# Fitting a minibinder to the nucleotide cleft of adenylate kinase

The surface covered by this 68-residue helical binder spans a glycine-rich phosphate-binding loop, a partly hydrophobic helical patch and several arginines. It belongs to adenylate kinase from the Terrabacteria group.

Target sequence: MRLILVGPPGAGKGTQAVHLASHFAIPHISTGDIFRLNLKNGTPLGIQAKSFMDNGNLVPDSVTNEMVRDRFTHGDVGNGFLLDGYPRNVGQAEFLNNALTAANTPLDVVLELKIENEAIIKRLSSRRTCRDCGKIYSDTAKKCESCDGELYQREDDKAEVIKHRLDVYAEQTAPIIDFYQKTGLLKSISALGEVSDISKRAIATLTNGN

Starting binder: QNYYTDEEFEKIVEFYYEIYILAFGEHGDKKLWELFKFELRHETDIIDAMDPSEIIAKFLKFKKRKLQ

Here is the predicted structure of the unmutated complex.
């Protein structure tokens, strides 16, 4: 199974990635893992990425794309993978499609976790943060249970800020979703409900849609 | 509801700090990184959408503000 997982902030993408990677017995690969490996090993691509980061710059797509391509030559991906955090734009999606097709290991599926923006806003705007330890609670909690610190709502958890982030996500993701829909790879599930119910939906969709 | 446990969040933050150290070396930034962790707490659902250079750029901007 060669899988990409996509979803908005608050959809529970990270939690589902762990469950899906375990269920299919495939490595969960993030862009963070790819960067870490290249930086740690001092590869030519890692040296280039380090140079951009040393100057406070973003790493260009040309470097990130090659790191991703190189990652798929490793022996642990022979039976598939769950890729996370890439692609983040249509150019990266095109590059990935071409690289995997050339290697005769095309993607099997792109799974979209769908949830209404209103539900995400409610989830995140209900969060309270301990001023002292940073632990997160619901808006019904009165004090931090760990350190007895004051609970407050951060500005980034205000509904209008969350709505703006969701609008930015939708703008960035709509072209990627359209790209994968046109190639017939996109499948979508509801991210409403309990973690186990969402995982069951995901597994059923990924195994029934062949 | 919170989709990351405190332990999961701590692992994510420590992972990005390791990437920062691999890129910049250890130069006494641990204290500033611990303060930056509170900024990252609200980004956990969004961190998966950022590449490591974006997180590091955010930290460098945070560091610059604190040193002014």
């Amino acid at each position: 199974m060669r899988l990409i997982l996509v979803g908005p902030p608050g959809a529970g993408k990270g939690t589902q990635a762990v469950h899906l990677a375990s269920h299919f017995a495939i490595p969960h690969i993030s862009t963070g893992d790819i960067f870490r490996l290249n930086l740690k090993n001092g590869t030519p691509l890692g040296i280039q990425a380090k140079s951009f980061m040393d100057n406070g710059n973003l790493v260009p797509d040309s470097v990130t794309n090659e790191m991703v391509r190189d990652r798929f030559t490793h022996g642990d991906v022979g039976n598939g993978f769950l890729l996370d955090g890439y692609p983040r734009n249509v150019g990266q999606a095109e590059f990935l499609n071409n690289a995997l097709t050339a290697a005769n290991t095309p993607l099997d599926v792109v799974l979209e976790l769908k949830i209404e923006n209103e539900a995400i806003i409610k989830r995140l705007s209900s969060r309270r943060t301990c001023r002292d330890c940073g632990k997160i609670y619901s808006d019904t909690a009165k004090k931090c249970e760990s350190c007895d610190g004051e609970l407050y709502q951060r500005e980034d958890d205000k509904a209008e800020v969350i709505k703006h982030r969701l609008d930015v996500y939708a703008e960035q993701t709509a072209p990627i979703i359209d790209f994968y829909q046109k190639t017939g790879l996109l499948k979508s599930i509801s991210a409403l409900g309990e973690v186990s119910d969402i995982s069951k939906r995901a597994i059923a969709t990924l195994t029934n849609g062949n | 509801q919170n989709y990351y446990t405190d332990e999961e969040f701590e692992k994510i933050v420590e992972f990005y700090y390791e990437i920062y150290i691999l890129a910049f070396g250890e130069h006494g930034d641990k204290k500033l990184w611990e303060l930056f962790k509170f900024e990252l707490r609200h980004e956990t659902d969004i961190i998966d959408a950022m590449d490591p250079s974006e997180i590091i750029a955010k930290f460098l901007k945070f560091k610059k503000r604190k040193l002014q």

All structures and effects on binding here are computational judgments from a prediction model, not measurements. Mutations are always in the binder, and each variant is built on and compared with the incumbent, the best design so far.

## The helical patch and target Arg88

Phe15Gln replaces a ring in binder helix 1 that lies against target Gly32, Asp33 and Arg36. Predicted stability is about the same, so the starting design stays. The glutamine keeps the Gly32 contact and hydrogen-bonds to target Ser30 and Asp33, which may offset the lost packing.

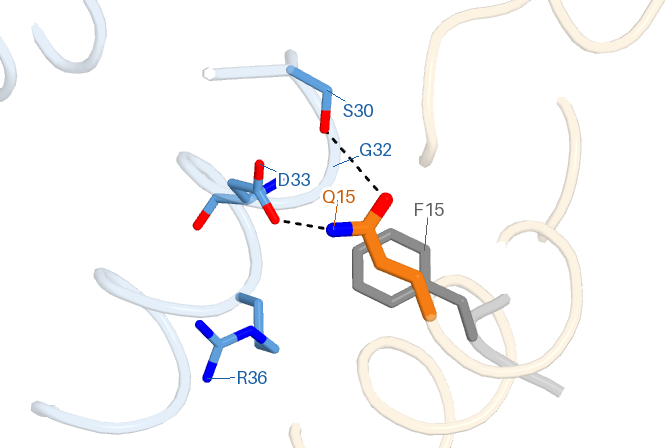
Phe15Gln, with the old side chain in gray, the new in orange, and target Ser30, Gly32, Asp33 and Arg36 in blue. Dashes in these pictures mark polar contacts in a single prediction; the text goes by what most predictions agree on, which may be fewer bonds.

Asp51Met changes a loop residue that only grazes target Thr31 and Arg88. It is predicted to destabilize the complex. The model cannot place this variant reliably, but losing an acid near an arginine is a plausible cost.

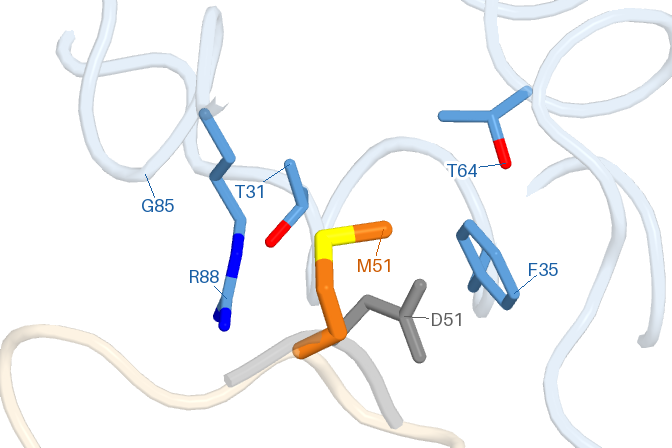
Asp51Met beside target Thr31, Phe35 and Arg88.

Pro52Tyr, in helix 3, enlarges a residue resting on target Thr31, Gly32 and Phe35. The prediction is essentially unchanged, and proline stays. Tyrosine also reaches target Met53, but the binder shifts and loses salt bridges to target Lys135 and Arg154, so gains and losses may cancel.

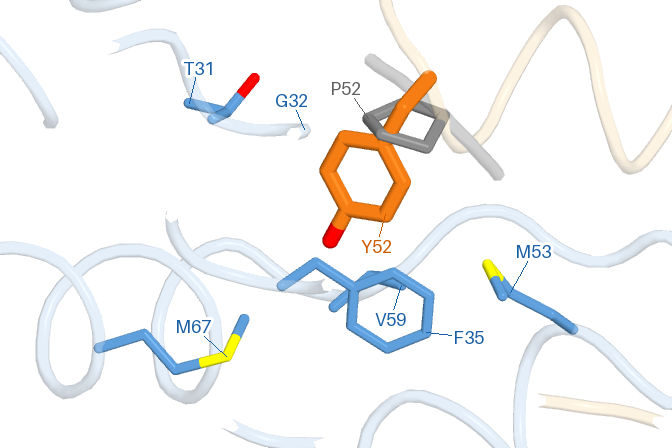
Pro52Tyr with target Thr31, Gly32, Phe35 and Met53.

Glu54Lys reverses the charge of a helix 3 residue paired with target Arg88. Destabilization is predicted. No trustworthy pose emerges, though repulsion between lysine and arginine is a likely reason.

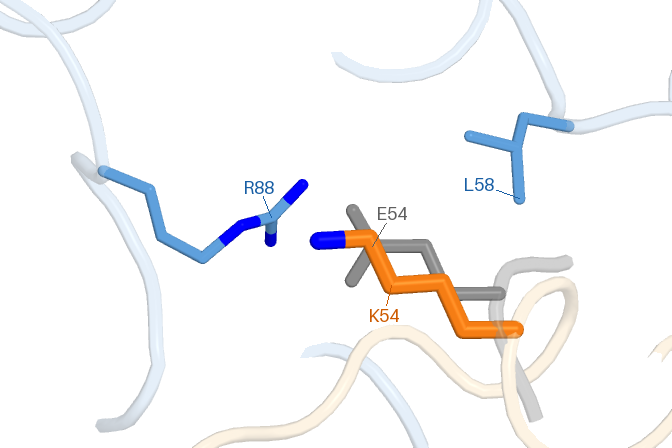
Glu54Lys near target Leu58 and Arg88.

Glu18Leu removes a helix 1 acid that leans on target Arg36 and forms a salt bridge with it. This is predicted to destabilize the complex severely. The new contacts are too uncertain to read; a hydrophobic side chain may simply suit this charged spot poorly.

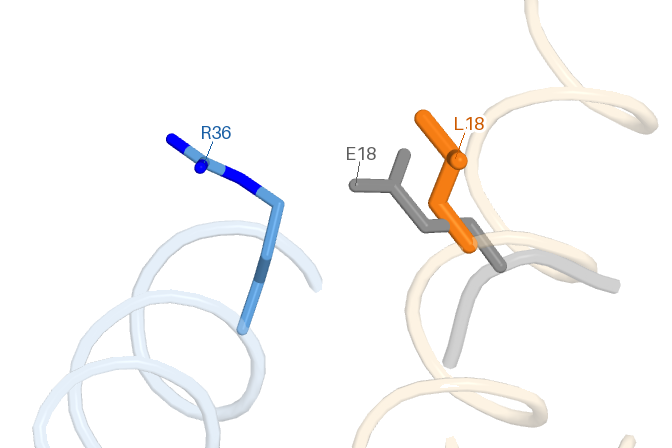
Glu18Leu next to target Arg36.

## Around target Pro9, Met53 and Arg154

Ile46Trp changes a helix 2 residue touching target Pro9 and Arg165. It is predicted to stabilize the complex and becomes the incumbent. The indole keeps both contacts and adds target Leu124, Ile162 and Leu166, apparently filling hydrophobic space that isoleucine leaves open.

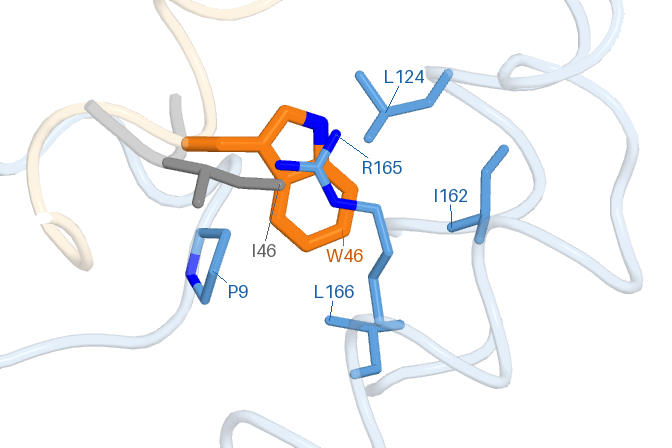
Ile46Trp among target Pro9, Leu124, Ile162, Arg165 and Leu166.

Ile56Phe alters a helix 3 residue that scarcely reaches target Met53. The model predicts a more stable complex, and the mutation is carried forward. The ring now rests on that methionine, probably benefiting from its longer reach and the favorable pairing of aromatics with sulfur.

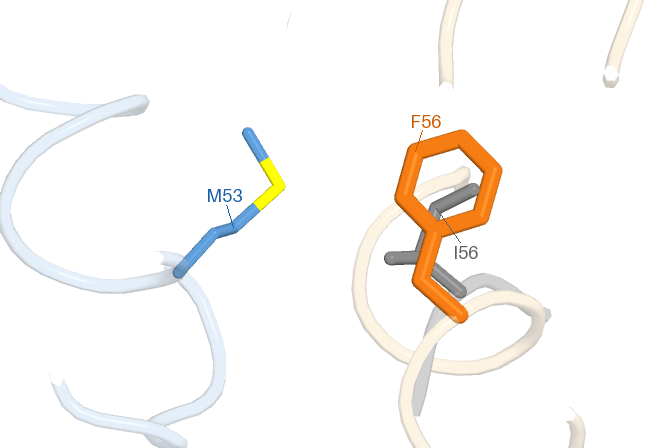
Ile56Phe beside target Met53.

His42Gln replaces a helix 2 residue hydrogen-bonded to target Arg127, Arg154, Asp156 and Asp157. The swap is predicted to be destabilizing. Glutamine retains only packing against Asp156, suggesting that a flexible amide cannot reproduce the ring's geometry in this polar network.

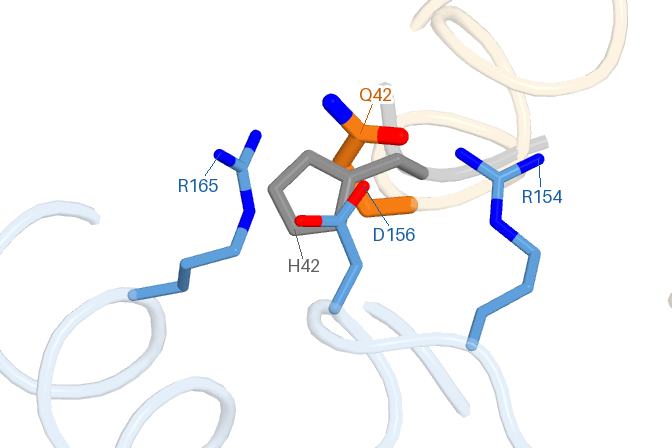
His42Gln, with the old binder overlaid on the new pose, near target Arg154, Asp156 and Arg165.

Trp46Phe/Ala49Asp combines two mutations. The tryptophan at this stage touches target Pro9, Arg165 and Leu166, while the loop alanine hydrogen-bonds through its backbone to target Arg88. The pair is predicted to stabilize the complex, and both join the incumbent.

Binder Phe46 contacts target Pro9, Leu124 and Arg165, and binder Asp49 keeps the backbone bond while adding a salt bridge to target Lys13. An acid should suit this phosphate-binding lysine, but neither mutation can be credited separately.

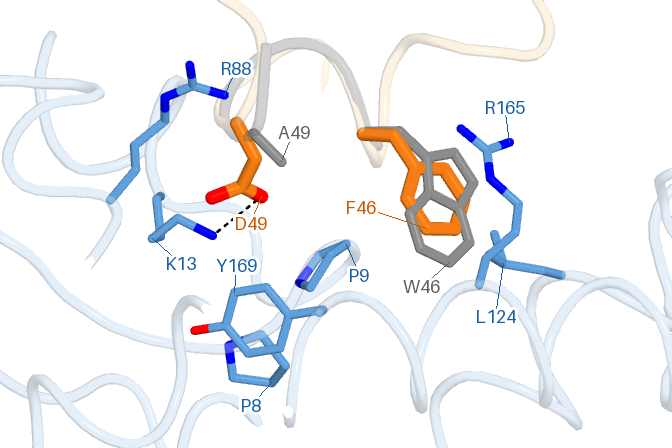
Trp46Phe/Ala49Asp with target Pro9, Lys13, Arg88, Leu124 and Arg165.

Phe46Tyr adds a hydroxyl to the ring lying among target Pro9, Leu124 and Arg165. The complex is predicted to lose stability. Tyrosine gives up the Leu124 contact, perhaps because its polar tip fits poorly in hydrophobic surroundings; size alone seems an unlikely cause, since tryptophan is accommodated.

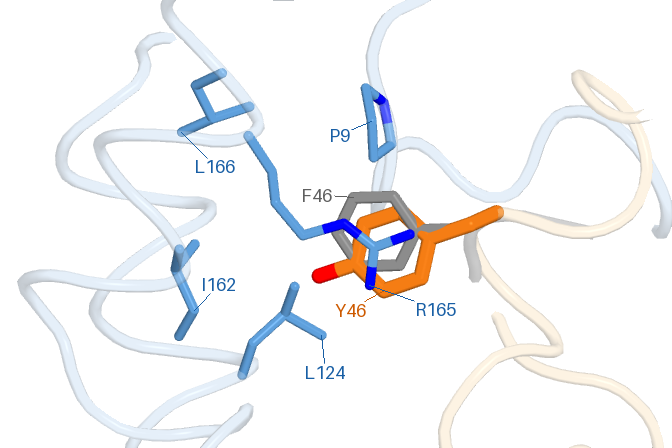
Phe46Tyr among target Pro9, Leu124, Ile162, Arg165 and Leu166.

## Along binder helix 2

Thr44Glu puts an acid at a position with no persistent target contact. It is predicted to stabilize the complex and is kept. The glutamate has no steady partner either, and although binder Tyr3 gains a hydrogen bond to the backbone of target Gly12, other packing is lost. The contacts do not explain the result; long-range attraction to the basic cleft is one possibility.

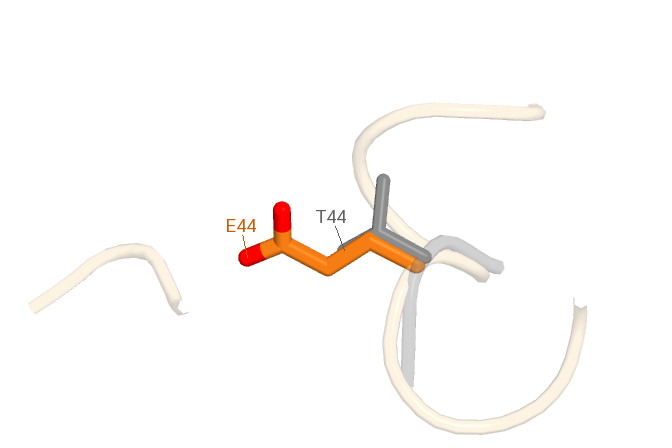
Thr44Glu, with no target residue close enough to draw.

Glu43Asp shortens an acid that pairs with target Arg165 while sitting near the like-charged target Asp156. The predicted effect is neutral, so glutamate remains. Aspartate preserves both the attraction and the repulsion, which suggests that length matters little here.

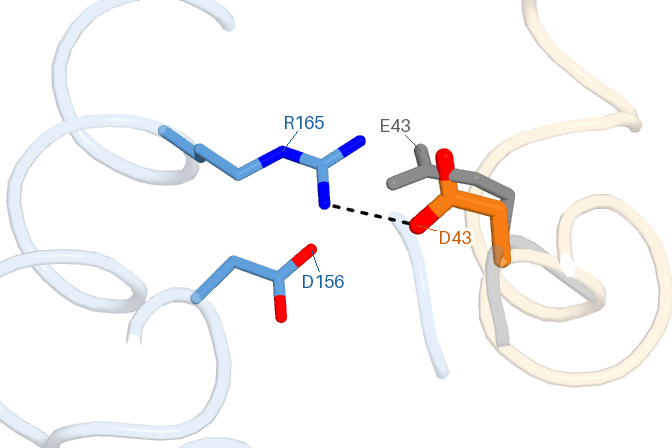
Glu43Asp with target Asp156 and Arg165.

## Binder helix 1 and the loops

Glu18Asp shortens the helix 1 side chain that bridges to target Arg36. Computed stability hardly moves, and the incumbent stands. Aspartate makes no lasting target contact, so the bridge itself looks dispensable. Given the leucine result, negative charge or polarity is probably what counts.

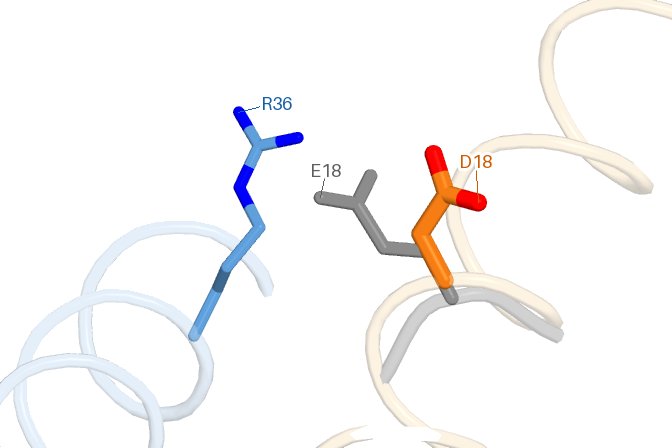
Glu18Asp near target Arg36.

Ala23Tyr enlarges a helix 1 residue that touches target Leu39 and hydrogen-bonds through its backbone to target Lys50. A large destabilization is predicted. Yet tyrosine keeps those contacts and adds target Phe35, Ala49 and Met53, while binder Leu22 loses target Lys40. The contacts do not account for so large a penalty, though crowding might.

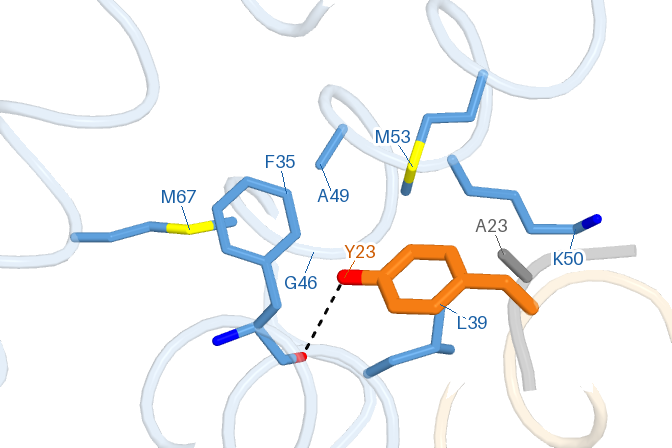
Ala23Tyr among target Phe35, Leu39, Ala49, Lys50 and Met53.

Phe46Ser/Asp51Asn changes the ring against target Pro9, Leu124 and Arg165, along with the loop acid that now touches target Phe35 and pairs with target Arg88. Together they are predicted to destabilize the complex. Serine trades the packing for a hydrogen bond to Arg165, and asparagine keeps Phe35 but loses the salt bridge. Either loss, or both, could be responsible.

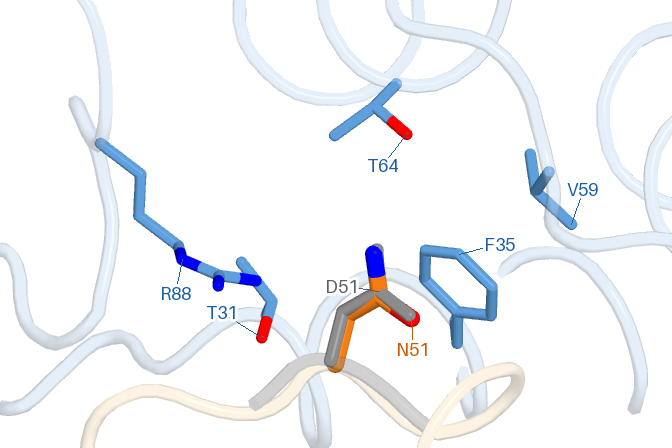
Asp51Asn with target Thr31, Phe35 and Arg88.

Tyr3Ser/Leu22Asn replaces a loop tyrosine contacting target Gly12 and Thr15 and a helix 1 leucine lying along target Arg36 and Lys40. The prediction is a less stable complex. Serine instead hydrogen-bonds to target Arg123, and asparagine sits against target Leu39 and Lys40. Reduced nonpolar packing is a reasonable explanation, but it cannot be assigned to one site.

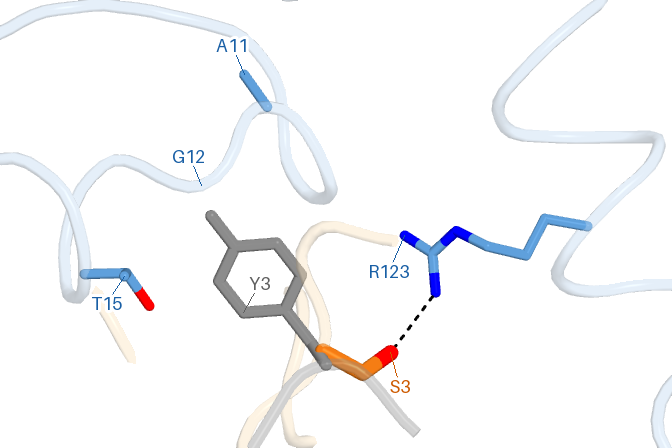
Tyr3Ser near target Ala11, Gly12, Thr15 and Arg123.

## The whole interface

The best-ranked design carries Thr44Glu/Ile46Phe/Ala49Asp/Ile56Phe. Its interface is modelled confidently, and its complex is predicted to be far more stable than the starting one.

Final binder: QNYYTDEEFEKIVEFYYEIYILAFGEHGDKKLWELFKFELRHEEDFIDDMDPSEIFAKFLKFKKRKLQ

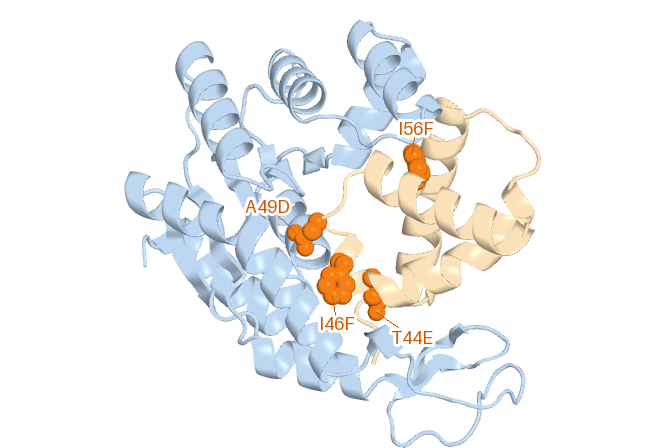
The final complex, with the target in pale blue, the binder in pale orange and side chains that differ from the start as orange spheres.

The predictions favor two aromatic anchors on the binder: phenylalanine or tryptophan at 46, against target Pro9 and Arg165, and phenylalanine at 56, against target Met53. They also favor keeping binder His42 in its polar network and meeting the basic cleft with acids. Binder Asp51 and Glu54 face target Arg88, binder Asp49 (tested only in a pair) faces target Lys13, and binder Glu44 helps without a direct partner.

Either acid serves at binder positions 18 and 43, and Gln15 and Tyr52 are tolerated without predicted gain. The model most strongly disfavors leucine at 18 and bulky tyrosine at 23. It also argues against tyrosine at 46, glutamine at 42, methionine at 51, a positive charge at 54, and making 3 and 22 small and polar together.